Minibinder mutations against a resolvase-type recombinase domain

An arginine on a loop, just ahead of a helix with a largely hydrophobic face, is the most distinctive residue of this site. The target is a resolvase/invertase-type recombinase catalytic domain-containing protein from Alphaproteobacteria, and the binder has 91 residues. All structures and effects on binding come from a prediction model, and none is measured.

Target sequence: MRSRRGSGQPATRTSLRCAIYARKSSEKGLEQEFNSLDAQWKACEAYIRSQRHEGWSLLPTRYDDGGLSGSSMNRPALQRLLADVAAGRVDLVVVYKFDRLTRSLADFAKIVEVLDGHGASFVSIT

Starting binder: QRPYVFFPPIQVGNLRIEFAAREDDDGTVTVIIKIYDEITDEAIFYKIIFDANNREIRMIRYSDDVDFDEVIIDFTFAGRRFTIRLRNRRQ

Predicted complex (target, then binder):
């Protein structure tokens, strides 16, 4: 039987829906072990699982930008992630390292505006 | 929610500093900062929040990939004077 809800504090949540964002940082083969999309996902997934008692739950959607060489502007998964944040479906954005998310102040401003405006937060596991 | 206002970049040696500020309705000011090292091609990002009396109430550093002794950002925004002092020496 599910616990009663509806009389608790509005700022307290029973679970935080976590979305993993991953981006391939290099096309070079020697760097793939540390920068592969699957390696980032697995590290972030393990981190989120370790926080399950804090209410963290992993959303099944993968937000992966990669497999296309050299284009920092080709980020359709980031755009889908930001739309899901704006729609209220995501509470935490989890990345392996901050540079996976952005290297541009203008893009950082856009990301911060979306997250702050919709009550979402960002976590880097490293 | 108001958009960020971007300021002219500042150059300190090999560091290119970009920053932007936003004032919220309660007088809170959020400043976002990128410090880019033109030699190493690395960047560090900050978000700093000031209350209505210009007191720093929060600072978040999003990476530590850029070494520097001190960076001072001094600007006027929304009729208020801000001075931000940043230090980042990696061991």
């Amino acid at each position: 039987m599910r616990s009663r809800r509806g009389s608790g504090q509005p700022a307290t949540r029973t679970s935080l829906r976590c979305a993993i964002y991953a981006r391939k940082s290099s096309e070079k083969g020697l760097e793939q072990e540390f920068n592969s999309l699957d390696a980032q996902w697995k590290a972030c997934e393990a981190y989120i699982r370790s926080q399950r008692h804090e209410g963290w739950s992993l959303l099944p959607t993968r937000y992966d930008d990669g497999g296309l060489s050299g284009s920092s502007m080709n980020r359709p998964a980031l755009q889908r992630l930001l739309a899901d944040v704006a729609a209220g479906r995501v509470d935490l954005v989890v990345v392996y390292k901050f540079d996976r998310l952005t290297r541009s102040l203008a893009d950082f401003a856009k990301i911060v505006e979306v997250l702050d405006g919709h009550g979402a937060s960002f976590v880097s596991i490293t | 929610q108001r958009p960020y206002v971007f300021f002219p970049p500042i150059q300190v040696g090999n560091l290119r500093i970009e920053f932007a500020a936003r004032e919220d309705d309660d007088g809170t000011v959020t400043v976002i900062i990128k410090i880019y090292d033109e030699i190493t091609d690395e960047a560090i990002f900050y978000k700093i929040i000031f209350d209505a009396n210009n007191r720093e109430i929060r600072m978040i550093r999003y990476s530590d990939d850029v070494d520097f002794d001190e960076v001072i950002i001094d600007f006027t925004f929304a009729g208020r004077r801000f001075t931000i002092r940043l230090r980042n020496r990696r061991q």

Below, residues numbered 97 and above are the target's, and lower numbers are the binder's unless marked otherwise. The arginine is R103, and the helical face runs through L105, A106, F108, A109 and V112 to the acidic E113 and D116. The starting binder, which is the first lead, covers this face with Y4, F6, I32 and F45, while Y62 reaches F98, F108 and F122. R22 and K47 form salt bridges with D116, D41 with R103, and D65 with K97.

The A43P variant is predicted to bind the target more avidly than the current lead. A43, on the fifth strand, makes no steady contact, whereas proline rests against R103. Its ring plausibly gives the arginine's long side chain a nonpolar surface to lie on. A43P is carried forward.

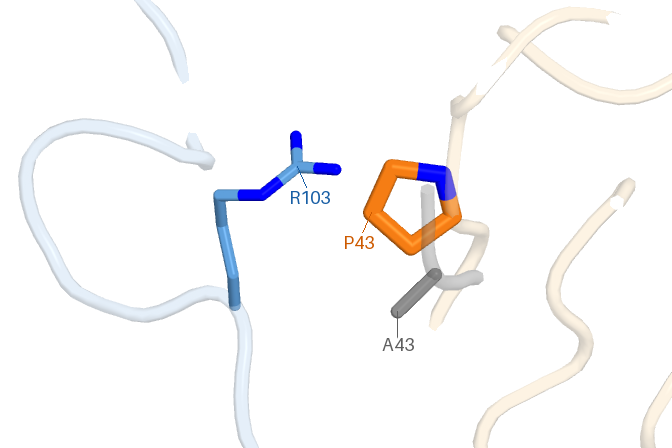
A43P beside target R103, with the old side chain in gray, the new one in orange and the target's residues in blue. The close-ups each come from a single predicted structure, whose polar contacts are dashed; some don't hold up in repeat predictions, and the text doesn't count them.

In terms of predicted binding, R2D+R58V makes the binder inferior to the current lead. Loop position 2 only grazes E113 with either side chain, and strand position 58 loses a faint contact with the target's G6. Replacing two arginines, one with an acid near E113, may be electrostatically unfavorable, but such marginal contacts explain little. Neither mutation is kept.

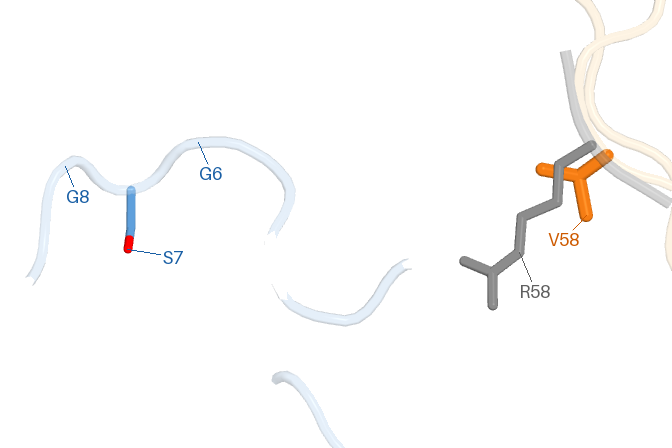
R58V with target residues G6, S7 and G8.

Y4F+K34I is expected to strengthen the complex. F4 keeps the tyrosine's contacts with A109 and E113, and adds V112 and a backbone hydrogen bond to E113. On the fourth strand, K34 touches L105 and hydrogen-bonds to the R103 backbone; isoleucine instead lies against S104, L105 and F108, and Y36 now bonds to that backbone. F6 gains A109 and I32 gains V112, while F45 gives up R103, S104 and L105. Less polar side chains probably suit this greasy face, though the credit cannot be divided. Both mutations join A43P in the current lead.

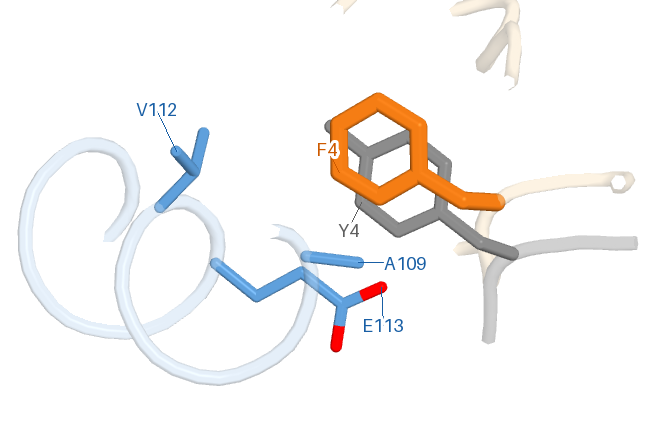
Y4F with target residues A109, V112 and E113.

Predicted affinity for the E18V+R22L variant goes down sharply. Both positions are on the third strand. Valine still touches L105, as E18 does, but L22 cannot replace the salt bridge to D116 and merely brushes E113. F6 also loses A109. The missing charge pair is the likeliest cause, although R22L is not tested alone. The pair is dropped.

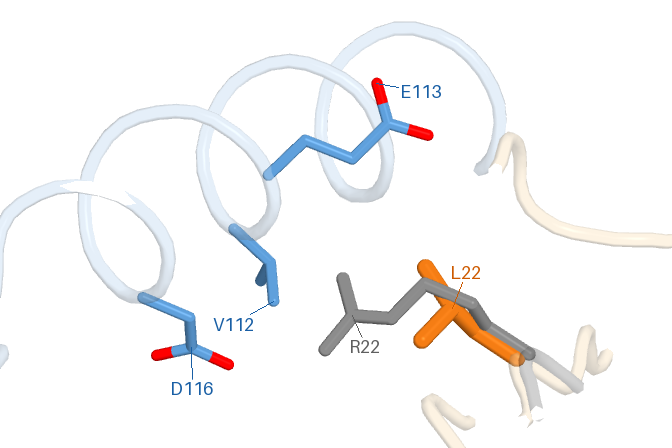
R22L with target residues V112, E113 and D116.

The binder with F45Y is a comparable hit to the current lead in the prediction. F45, on the fifth strand, sits among F98, D99, T102 and F108. Tyrosine retains the contacts with F98, D99 and F108 and hydrogen-bonds to the T102 backbone. That bond may only repay the cost of taking a hydroxyl out of water, and F45 stays.

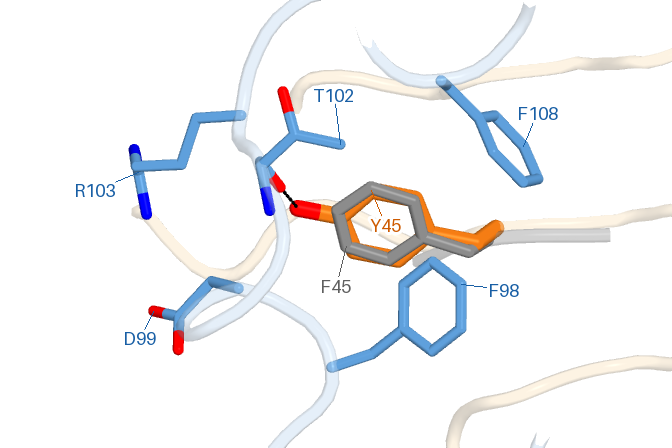
F45Y with target residues F98, D99, T102, R103 and F108.

The F19K+F45Y variant is predicted to bind about as well as the current lead. Y45 repeats its bond to T102, and third-strand position 19 has only a glancing contact with L105 as phenylalanine or lysine. Since F45Y alone is neutral, the lysine appears to matter little. Neither is adopted.

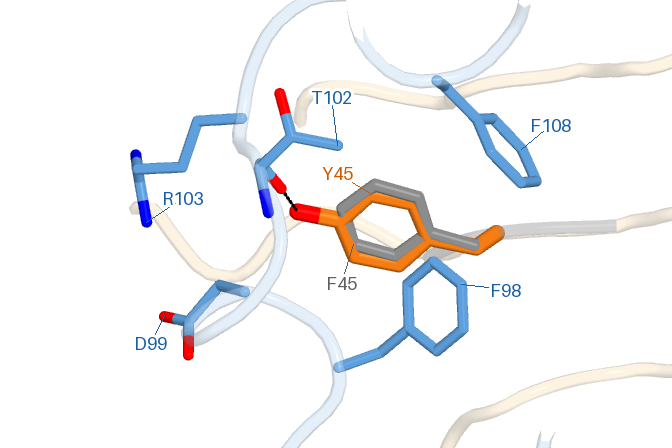
F45Y, from the F19K+F45Y mutant, with target residues F98, D99, T102, R103 and F108.

In modelled binding to the target, Y46R leaves the binder far inferior to the current lead. Y46, on the fifth strand, hardly reaches F108. With arginine the whole pose shifts: R46 meets F98, D99 and T102 and bonds to the T102 backbone, but comes close to the like charge of the target's R23. E42 switches its salt bridge from K97 to R103, D41 loses R103, and I32 loses V112 while I48 gains F108. Repulsion and the disturbed fit seem to outweigh the new contacts, so Y46 stays.

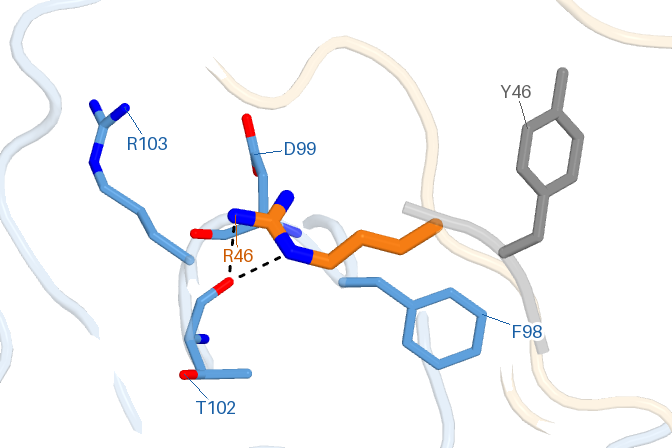
Y46R with target residues F98, D99, T102 and R103, the old binder laid onto the new pose.

R2Y+D64F is expected to weaken the complex. Position 2 again only skims E113, while loop residue D64 lies against T126 and phenylalanine makes no steady contact there. That loss may matter, but both weaker mutants at position 2 also remove its arginine, so the cause is unresolved. Both mutations are discarded.

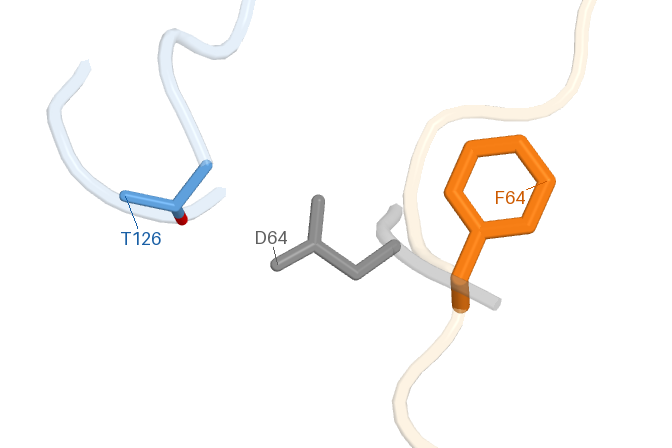
D64F with target residue T126.

Predicted affinity for the P43L variant stays about the same. Leucine leans on R103 as proline does, although Y36 loses its bond to the R103 backbone. This suggests that the earlier gain comes from reaching the arginine, more than from proline's rigidity. P43 is retained.

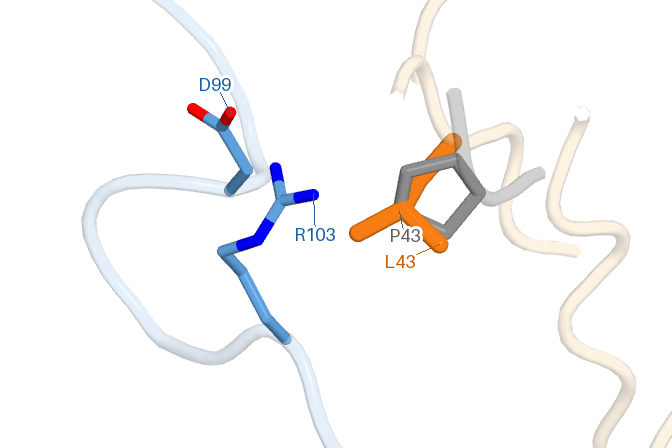
P43L with target residues D99 and R103.

The binder with F6L is modelled as a comparable hit to the current lead. On the first strand, F6 spans L105, A106 and A109. The smaller leucine reaches only L105, which A20 now touches too. A hydrophobic contact with L105 may be enough here, but with no gain, F6 stays.

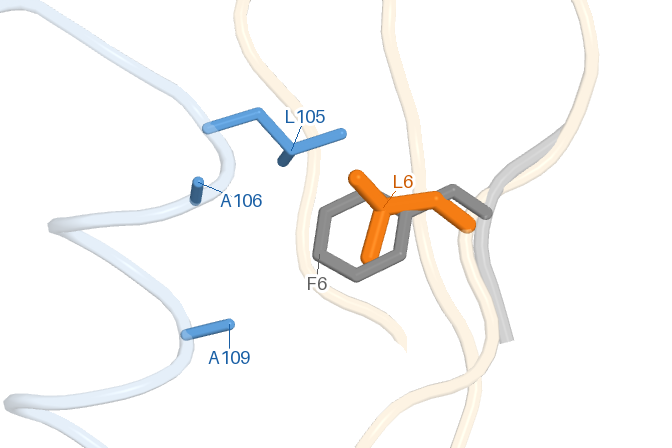
F6L with target residues L105, A106 and A109.

The I32T variant is predicted to bind less avidly than the current lead. I32, on the fourth strand, lies at the middle of the helical face, against L105, F108, A109 and V112. Threonine holds only F108 and V112, and a new contact between A20 and L105 does not make up the difference. A shorter, polar side chain probably fills this nonpolar space poorly, and it is not kept.

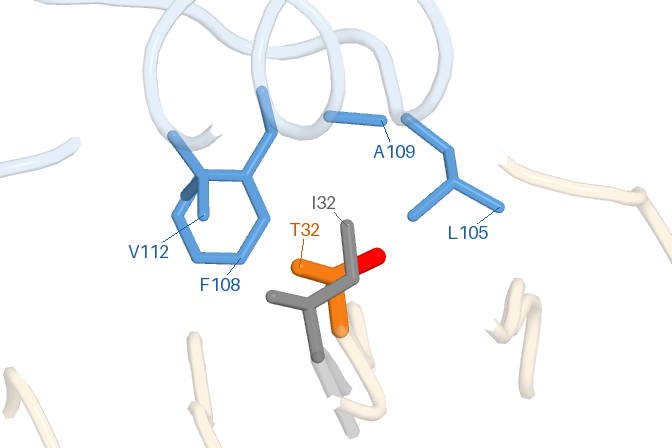
I32T with target residues L105, F108, A109 and V112.

In terms of computed binding, the Y62N mutant is inferior to the current lead. From its loop, Y62 nestles among F98, F108 and F122 and makes a backbone hydrogen bond to S124. Asparagine keeps only F98. K47 gains V112 and I60 gains F122, but I32 loses V112. The cluster of phenylalanines seems to need a large ring opposite it, so Y62 stays.

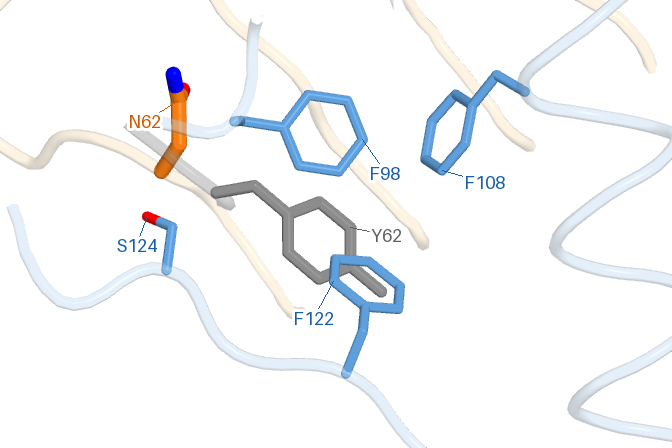
Y62N with target residues F98, F108, F122 and S124.

E18D+E42D is expected to leave the complex essentially unchanged. D18 still touches L105, and D42, on the fifth strand, preserves the salt bridge with K97. Both positions apparently tolerate a shorter side chain of the same charge. The current lead keeps its glutamates.

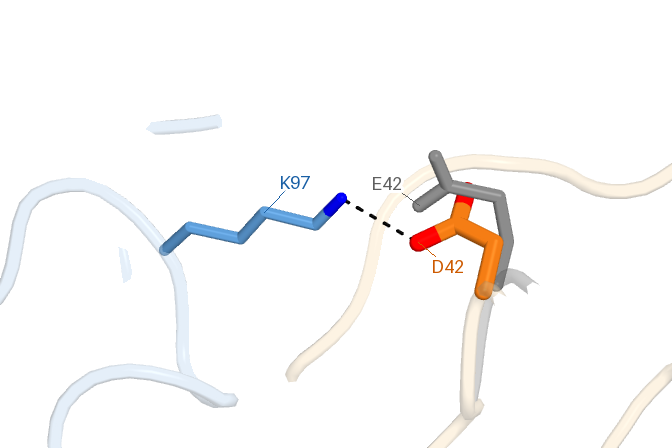
E42D with target residue K97.

Predicted affinity for the Y36H+P43I variant holds level. Histidine, on the fourth strand, loses the tyrosine's bond to the R103 backbone and scarcely contacts that residue, while I43 lies against R103 as proline does. I34 also loses F108. As with P43L, the Y36 bond looks dispensable. Neither mutation is taken up.

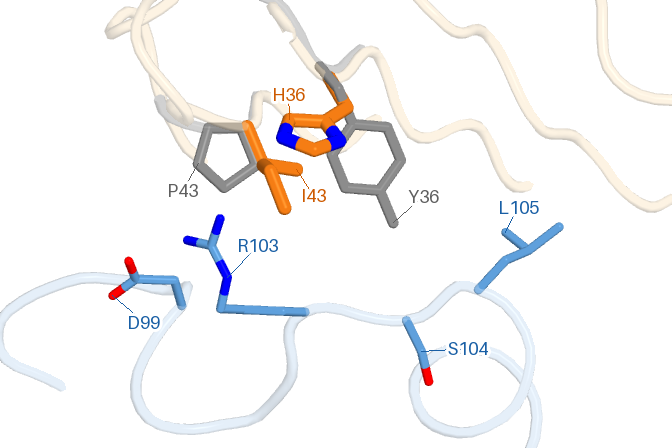
Y36H+P43I with target residues D99, R103, S104 and L105.

The binder with Y62F+D64Q comes out as a comparable hit to the current lead in the model. F62 keeps F98 and F122 but loses F108 and the bond to S124. Q64 keeps the contact with T126 and adds hydrogen bonding to its backbone, and Q1 bonds to the E113 backbone. Retaining a ring may be sufficient, or the gains may offset the losses. The current lead is unchanged.

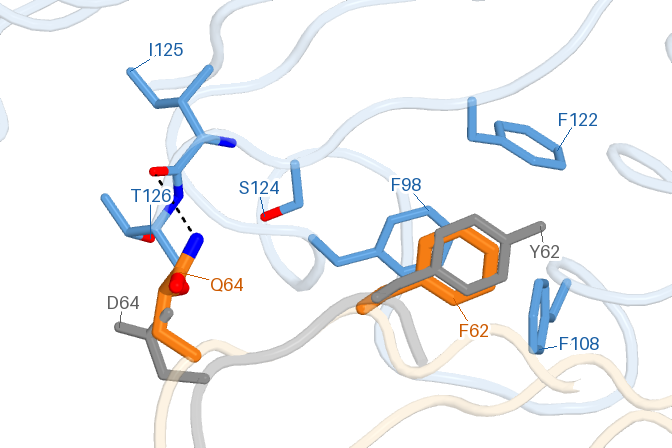
Y62F+D64Q with target residues F98, F108, F122, S124, I125 and T126.

The F19M variant is expected to bind about as well as the current lead. Methionine, like phenylalanine and lysine, only grazes L105, so position 19 seems to contribute little to the interface. F19 stays.

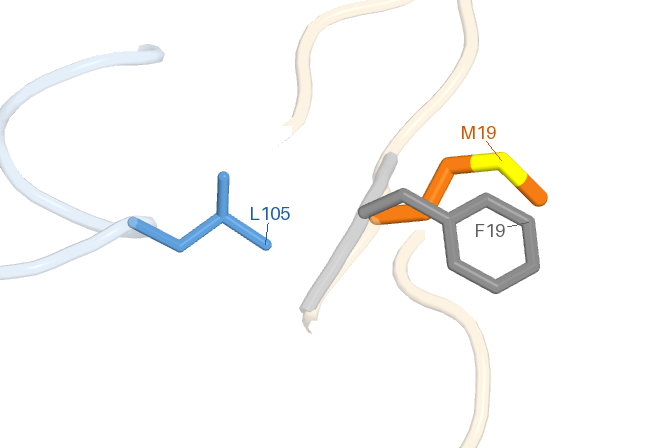
F19M with target residue L105.

The best design overall is Y4F+K34I+A43P. Its predicted binding is far better than that of the starting binder, and its interface is modelled with confidence.

Final binder: QRPFVFFPPIQVGNLRIEFAAREDDDGTVTVIIIIYDEITDEPIFYKIIFDANNREIRMIRYSDDVDFDEVIIDFTFAGRRFTIRLRNRRQ

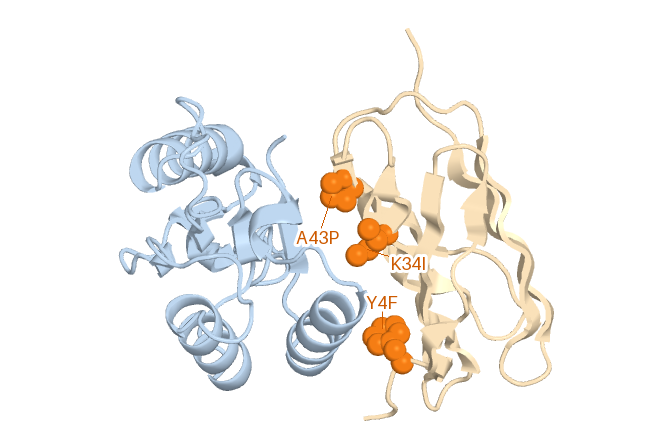
The whole final complex, with the target in pale blue, the binder in pale orange and the side chains that differ from the start as orange spheres.

The predictions favor a hydrophobic cover over L105, F108, A109 and V112, supplied by I32, I34, F4 and either phenylalanine or leucine at position 6. They favor aromatic rings at positions 45 and 62 against the patch formed by F98, F108 and F122, and a nonpolar side chain larger than alanine at position 43 against R103. Around the rim, the favored design pairs charges: R22 and K47 with D116, D41 with R103, and an acid at position 42 with K97. Position 19 is permissive, and extra hydrogen bonds from positions 45 and 64 bring no evident gain.

The predictions disfavor small polar residues at positions 32 and 62 and, most strongly, arginine at position 46 and the paired loss of E18 and R22. With less certainty, since these change only in pairs, they also favor leaving R2 and R58 alone and avoiding a bulky ring at position 64.